Sequence variants of a nanobody against a Rieske domain-containing protein

The target was a Rieske domain-containing protein from Gammaproteobacteria: MFYPLERLMNLYDGYQRGFTVNGHSLLLVQDNGRCYLLRNTCPHQQAPLTHATMNNGYLRCPAHGMEFNLMTGKSQGGCSQELQFIAIAYEGNQLGVEI

The starting nanobody, numbered sequentially rather than by an antibody scheme, was: EVQLLESGGGEVQPGGSLRLSCAASGFTFSSSLMHWYRQAPGKQREWVSTIYRSGATEYASSVKGRFTISRDNAKNTLYLQMSSLRAEDTAVYYCAKIGVSVKRNTATFYWGQGTLVTVKP

Computed backbone of the complex, before any changes:
Amino acid sequence: MFYPLERLMNLYDGYQRGFTVNGHSLLLVQDNGRCYLLRNTCPHQQAPLTHATMNNGYLRCPAHGMEFNLMTGKSQGGCSQELQFIAIAYEGNQLGVEI
Amino acid sequence: EVQLLESGGGEVQPGGSLRLSCAASGFTFSSSLMHWYRQAPGKQREWVSTIYRSGATEYASSVKGRFTISRDNAKNTLYLQMSSLRAEDTAVYYCAKIGVSVKRNTATFYWGQGTLVTVKP
Repeated sequence: MFYPLERLMNLYDGYQRGFTVNGHSLLLVQDNGRCYLLRNTCPHQQAPLTHATMNNGYLRCPAHGMEFNLMTGKSQGGCSQELQFIAIAYEGNQLGVEI
Repeated sequence: EVQLLESGGGEVQPGGSLRLSCAASGFTFSSSLMHWYRQAPGKQREWVSTIYRSGATEYASSVKGRFTISRDNAKNTLYLQMSSLRAEDTAVYYCAKIGVSVKRNTATFYWGQGTLVTVKP
């Protein structure tokens, strides 16, 4: 079932917003023309990523400053766990999820 | 490879008109939503208009009533008819589509290099 998250007109590079869908805490981000949907949980310590810093393809966890590559999900070091990506769905002018 | 090539920009007096074109290739144009965006100097790129597969349209409030988006699926071409142009419409205009990659779990905006519209004071 498609759950809409955001209209395309509201997306821009630097966009970052958390959503709760069907009990799942998700984060939608856009960097360099690419949108990523992830579980809104830092892989290292499970802190929310809602206020993470996004810079040049990396997402920096606010709790301990650990950085994760948005393209691969891998940390720059110190953590073997990765960002958990959720497949983006697209219907009409909206991005969403089927979860 | 998705390719989008905008054209038709130029200089125009306030109140004037221009028609922008976007030649598309590398995807099934007729089944895609198509968009126009613009970027004024020093500002973020902003959405202007969308045309749906059905032919339905949407417009940003700043251009509604002055701009008309249209498409020619036989020519794989998107258009933006601009009229009653104002100085604040000065921007580089981009046609755009979104591609969703299930394999990469991403959505990507595609646009070309843009076409400059300058509305002289």

All structures and binding effects here were predicted by computation, and none was measured.

On a quick pass, the first variant, Glu58Phe with Val100Glu, was predicted to hurt binding relative to the starting design, which remained the baseline. The binder's Glu58, in CDR2, had formed a salt bridge with target Arg7 and a hydrogen bond with target Asn93, while Val100 in CDR3 had rested against target Tyr90. The variant could not be placed reliably. Losing the charge pair or putting a charge at a hydrophobic contact could each have been responsible.

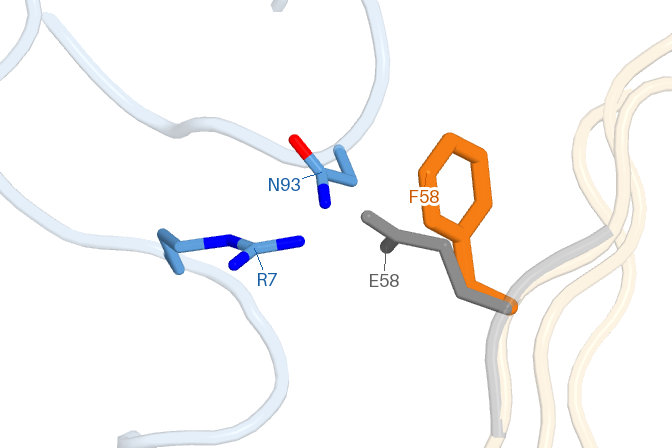
Glu58Phe overlaid on the baseline pose, with the old side chain in gray, the new one in orange, and target Arg7 and Asn93 in blue. Each close-up shows one of several predicted models, with close polar atoms joined by dashes; the text follows the consensus of the predictions, so the two can differ.

Predicted engagement of the target by the Ala107Arg variant waned sharply. In CDR3, Ala107 had made a backbone-to-backbone hydrogen bond with Cys35 on a target strand, tucking its methyl group against target Ile88 and Leu95. No dependable pose emerged with arginine, whose long, charged side chain probably could not fit there while the backbones stayed paired. Alanine was retained.

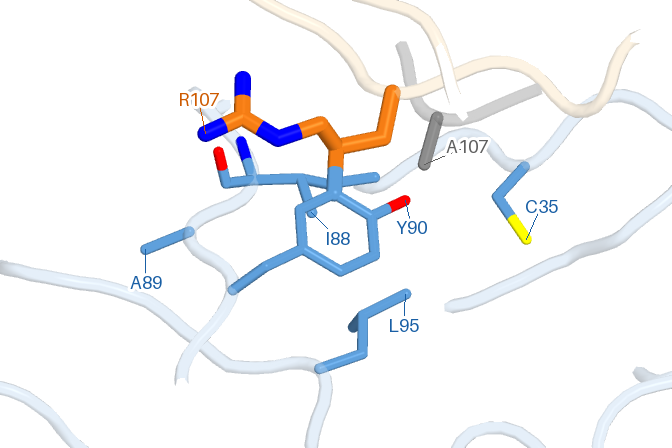
Ala107Arg with target Cys35, Ile88, Ala89, Tyr90 and Leu95.

According to the structural model, Asn105Lys greatly increased binding, and it became the baseline. This CDR3 position lay against target Phe85, Ile86 and Ala87 both before and after, so the contacts alone did not explain the gain. Lysine's long hydrocarbon stem may have suited that hydrophobic loop better than a short, polar asparagine, while letting its charged tip reach water.

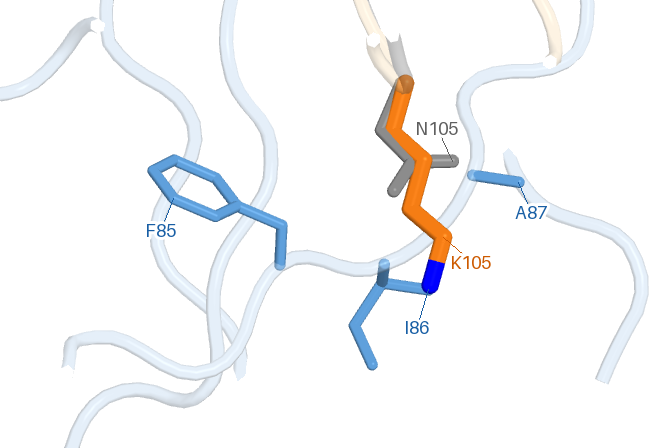
Asn105Lys beside target Phe85, Ile86 and Ala87.

Introducing Ile98Thr brought a steep decline in predicted binding, and the mutation was dropped. The binder's Ile98, in CDR3, had nestled against Leu8 on a target helix and Tyr90 on a target strand. The variant had no trustworthy pose. Threonine branches like isoleucine but is shorter and carries a hydroxyl, so it probably filled this nonpolar spot poorly.

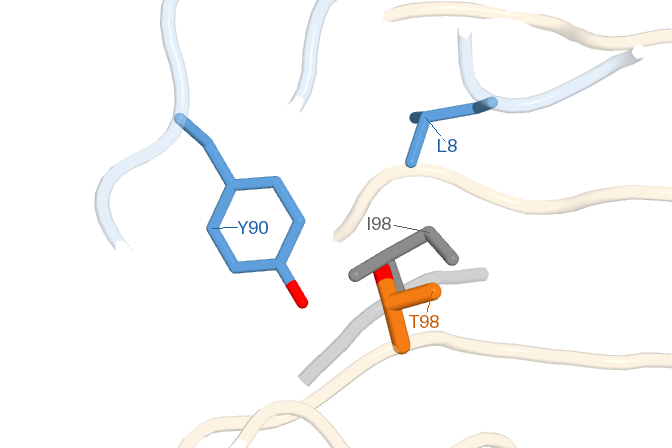
Ile98Thr with target Leu8 and Tyr90.

The variant combining Lys105Val and Ala107Trp was expected to bind far less tightly than the baseline, and was set aside. It replaced both the lysine lying along target Phe85 to Ala87 and the alanine facing target Ile88 and Leu95. Crowding by the bulky tryptophan would fit the earlier arginine result, but the pose was uncertain and valine could also have contributed.

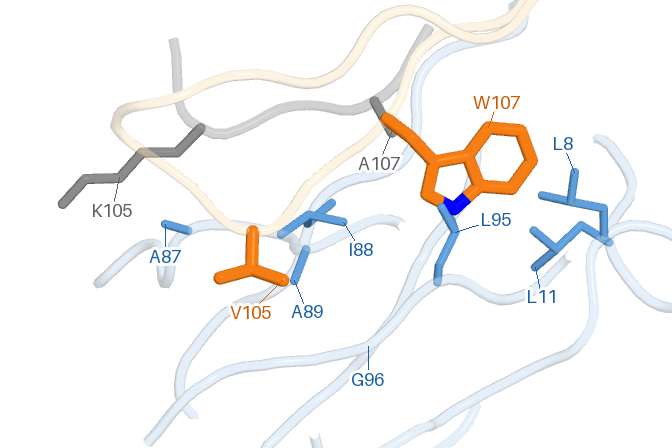
Lys105Val and Ala107Trp overlaid on the baseline pose, near target Leu8, Leu11, Ala87, Ile88 and Leu95.

Glu58Asp with Ile98Trp seemed to hurt modelled binding badly, so neither was kept. Aspartate preserved the charge that had paired with target Arg7 but shortened its reach. Tryptophan put a large double ring where isoleucine had met target Leu8 and Tyr90. Either could have spoiled the fit, and no reliable pose was available to suggest which.

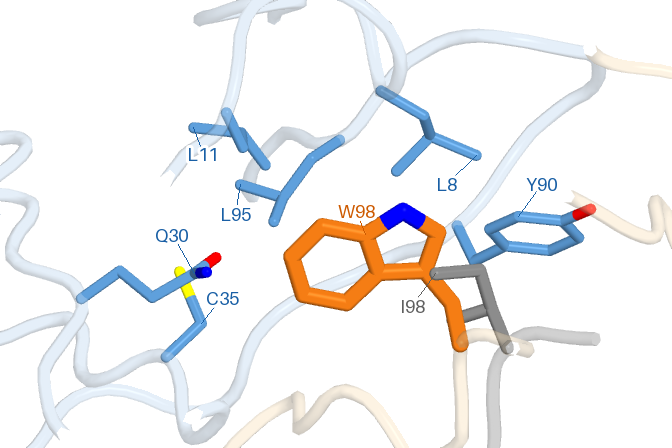
Ile98Trp among target Leu8, Leu11, Gln30, Cys35, Tyr90 and Leu95.

With Ala107Phe, computed engagement of the target fell steeply, and alanine again stayed. The variant had no convincing pose, although phenylalanine is hydrophobic like the alanine's neighbors, target Ile88 and Leu95. Since charged and nonpolar replacements had both fared badly, size was the likely problem so close to the backbone hydrogen bond with target Cys35.

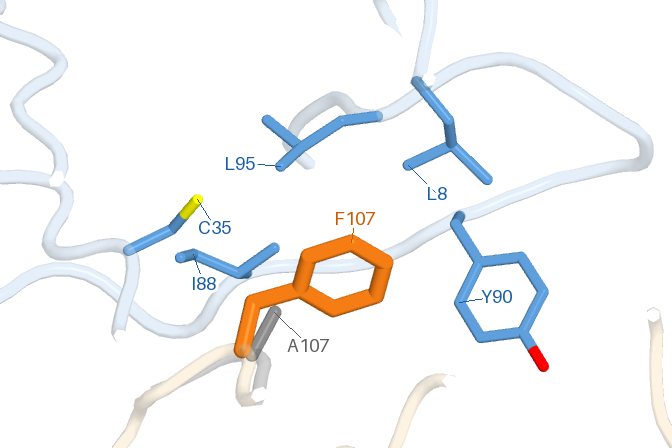
Ala107Phe with target Leu8, Cys35, Ile88, Tyr90 and Leu95.

The structural model indicated that Thr108Tyr decreased binding, leaving the baseline unchanged. Both side chains at this CDR3 position leaned on target Arg34, but the binder's neighboring Phe109 lost its contact with target Leu11. Tyrosine can stack favorably on arginine, yet here it found no new partner and may have nudged the adjacent part of the loop out of place.

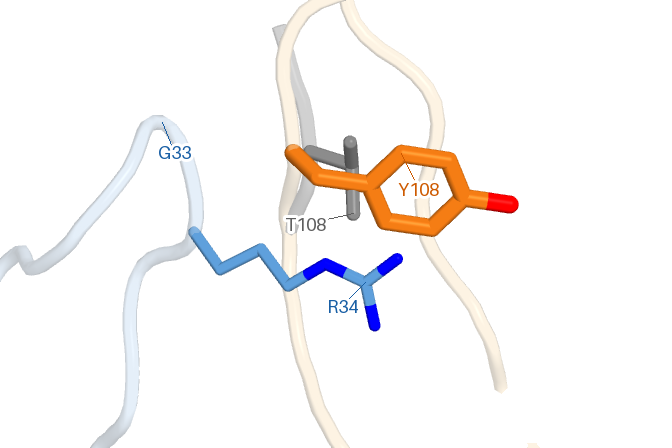
Thr108Tyr beside target Gly33 and Arg34.

Introducing Lys105Leu and Thr106Leu together gave a decline in predicted binding, and both were discarded. Leu105 touched only target Ala87, giving up lysine's contacts with Phe85 and Ile86, while Leu106 met target Tyr36 as threonine had. The thinner coverage of the target loop was a plausible cause, though neither mutation was tested alone.

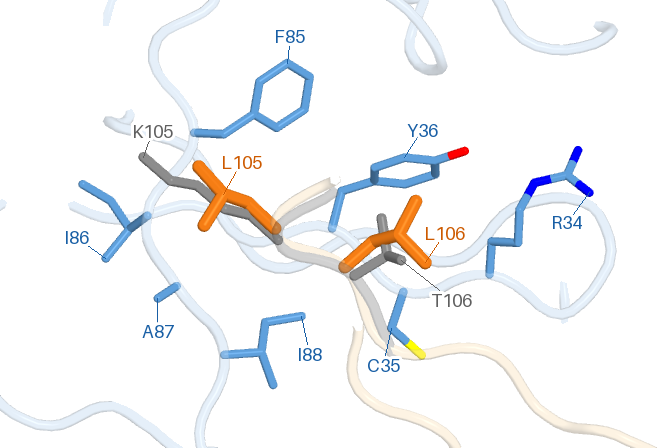
Lys105Leu and Thr106Leu with target Arg34 to Tyr36 and Phe85 to Ile88.

The Thr106Val variant was expected to bind more tightly than the baseline, and it took over that role. Valine kept the contact with target Tyr36 and added one with Arg34 on the same strand. It has nearly the shape of threonine, with a methyl in place of the hydroxyl, which probably sat better against the tyrosine ring and the arginine's hydrocarbon stem.

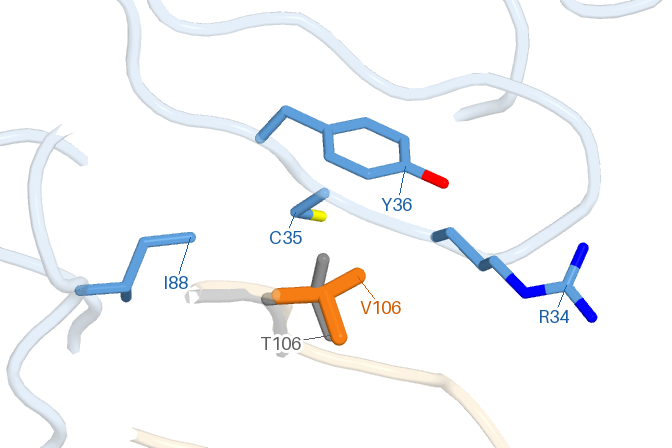
Thr106Val with target Arg34, Cys35, Tyr36 and Ile88.

Ile98Phe appeared to hurt predicted binding severely and was not kept. The ring still met target Leu8 and Tyr90 and also reached Cys35 and Leu95, while the binder's Thr108 gained a hydrogen bond to the backbone of target Gly33. However, the binder's Lys105 lost target Ile86 and Ala87, and its Ala107 lost target Leu95. The larger side chain may have gained local contacts at the cost of unseating other parts of CDR3.

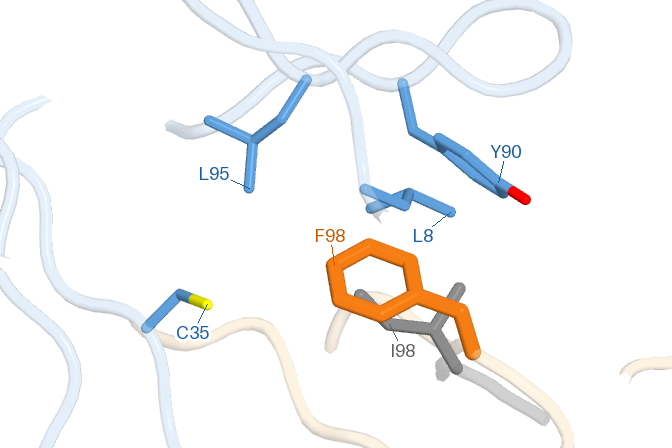
Ile98Phe among target Leu8, Cys35, Tyr90 and Leu95.

Modelled engagement by the variant carrying Thr50Arg and Ile98Leu waned greatly, so the baseline stood. Thr50 in CDR2 had only grazed target Asn93, whereas Ile98 had sat against target Leu8 and Tyr90. The new pose was too uncertain to interpret. Leucine's different branching may have mattered, or arginine may have been too large for its site.

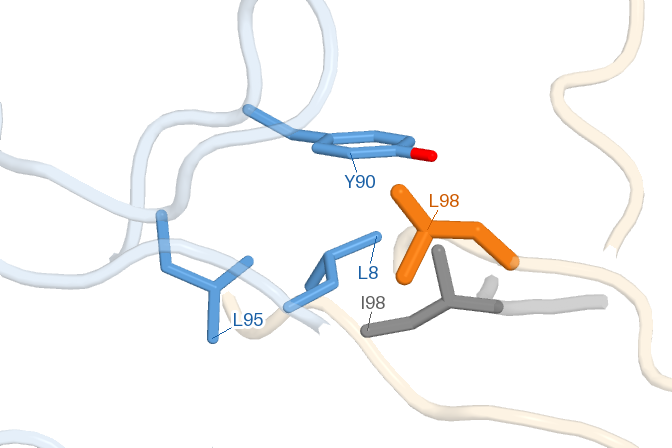
Ile98Leu overlaid on the baseline pose, with target Leu8, Tyr90 and Leu95.

According to the model, Val106Met with Thr108Tyr decreased binding, and neither was carried forward. Methionine kept valine's contacts with target Arg34 and Tyr36, and tyrosine settled against Arg34, which threonine had only brushed in this baseline. Elsewhere, the binder's Leu33 lost target Asn93 and its Phe109 lost target Gln30. Tyr108 alone had also cost Phe109 a contact, making it a suspect without clearing methionine.

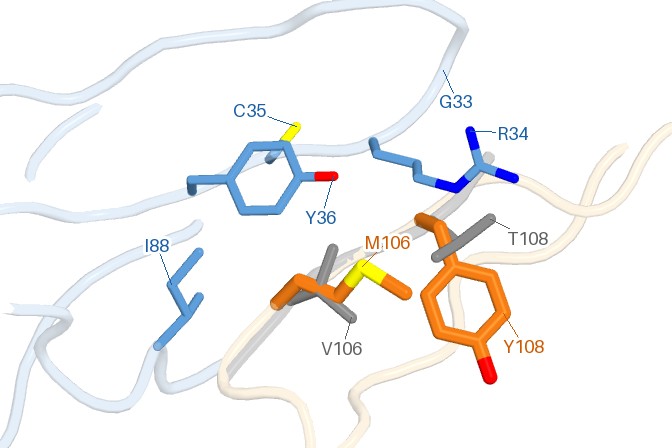
Val106Met and Thr108Tyr with target Gly33 to Tyr36 and Ile88.

Introducing Tyr52Arg produced a decline in computed binding, so tyrosine stayed. Its ring, in CDR2, had lain against the target loop at Gly92 and Asn93, which arginine hardly touched. The binder's His35 gained a hydrogen bond to target Tyr90, but its Leu33 lost contact with target Asn93. A flat ring probably covered the exposed backbone around glycine better than a flexible, charged chain.

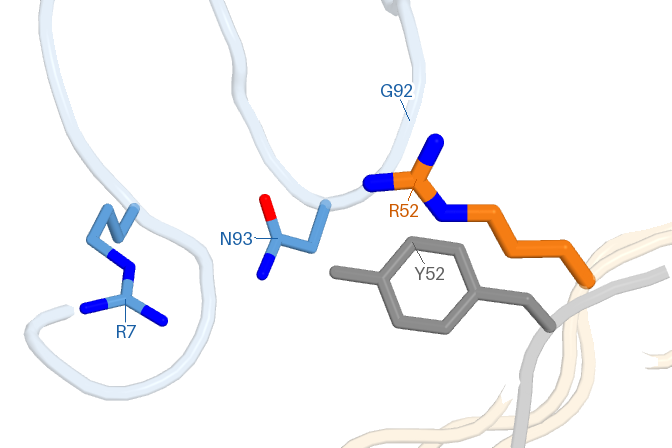
Tyr52Arg with target Arg7, Gly92 and Asn93.

The variant with Leu33Asp and Lys105Leu was predicted to bind less tightly than the baseline, and was dropped. In CDR1, Asp33 traded leucine's contact with target Asn93 for a hydrogen bond to target Tyr90. Leu105 held target Phe85 and Ala87 but lost Ile86. The binder's Phe109 also picked up target Leu8, while its Glu58 lost a hydrogen bond to target Asn93. Leucine again covered less of the loop than lysine, although the aspartate could have shared the blame.

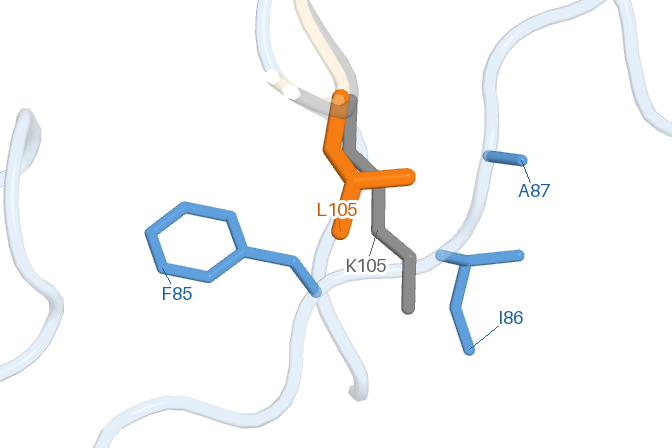
Lys105Leu beside target Phe85, Ile86 and Ala87.

Leu33Asn with Val102Lys seemed to help modelled binding, and the pair entered the baseline. Asn33 replaced leucine's contact with target Asn93 with a hydrogen bond to the backbone of target Gly92. In CDR3, Val102 had made no consistent contact, whereas Lys102 lightly brushed target Ala87, Ile88 and Glu98. The new hydrogen bond or a weak attraction to the glutamate could have helped, but their effects were not separated.

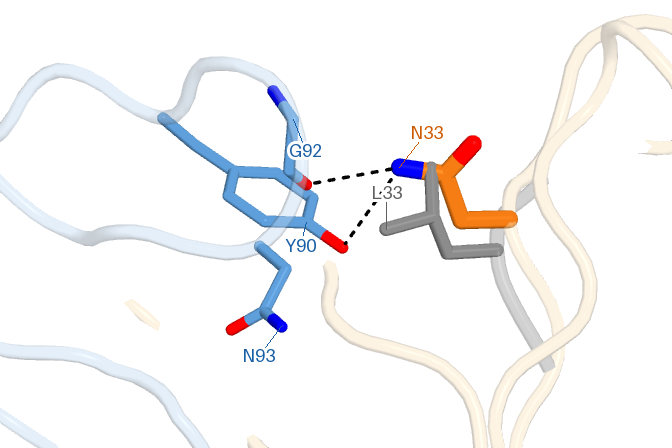
Leu33Asn with target Tyr90, Gly92 and Asn93.

The best design overall carried Leu33Asn, Val102Lys, Asn105Lys and Thr106Val. Its interface was modelled with confidence, and it was predicted to bind far better than the start.

Its sequence was: EVQLLESGGGEVQPGGSLRLSCAASGFTFSSSNMHWYRQAPGKQREWVSTIYRSGATEYASSVKGRFTISRDNAKNTLYLQMSSLRAEDTAVYYCAKIGVSKKRKVATFYWGQGTLVTVKP

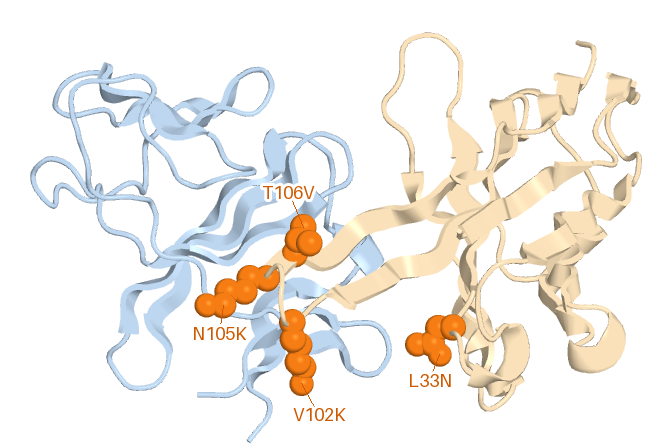
The whole final complex, with the target in pale blue, the binder in pale orange, and side chains that differ from the start as orange spheres.

Against this target, the predictions favored an interface carried mainly by the binder's CDR3. Its Ala107 and Phe109 paired backbone to backbone with target Cys35 and Gly33, its Ile98 met target Leu8 and Tyr90, and its Val100 also rested on Tyr90. The preferred side chains were a tiny alanine at 107, isoleucine at 98, a compact, nonpolar valine at 106 against target Arg34 and Tyr36, and a long lysine at 105 across target Phe85 to Ala87.

Around that core, the predictions favored an aromatic ring at binder position 52 over target Gly92 and Asn93, and, as a pair, a hydrogen-bonding asparagine at 33 with lysine at 102. The binder's Glu58 supplied a hydrogen bond to target Asn93, though it was never varied alone. Framework residues Gln44 and Trp47 touched target Tyr12 and Met9 respectively and, like Phe109, went untested.

The clearest things to avoid in the binder were bulk at 107 and either a smaller polar residue or an aromatic ring at 98, followed by tyrosine at 108 and arginine at 52. Extra contacts at a mutated position were not enough to improve predicted binding when CDR3 lost its fit elsewhere.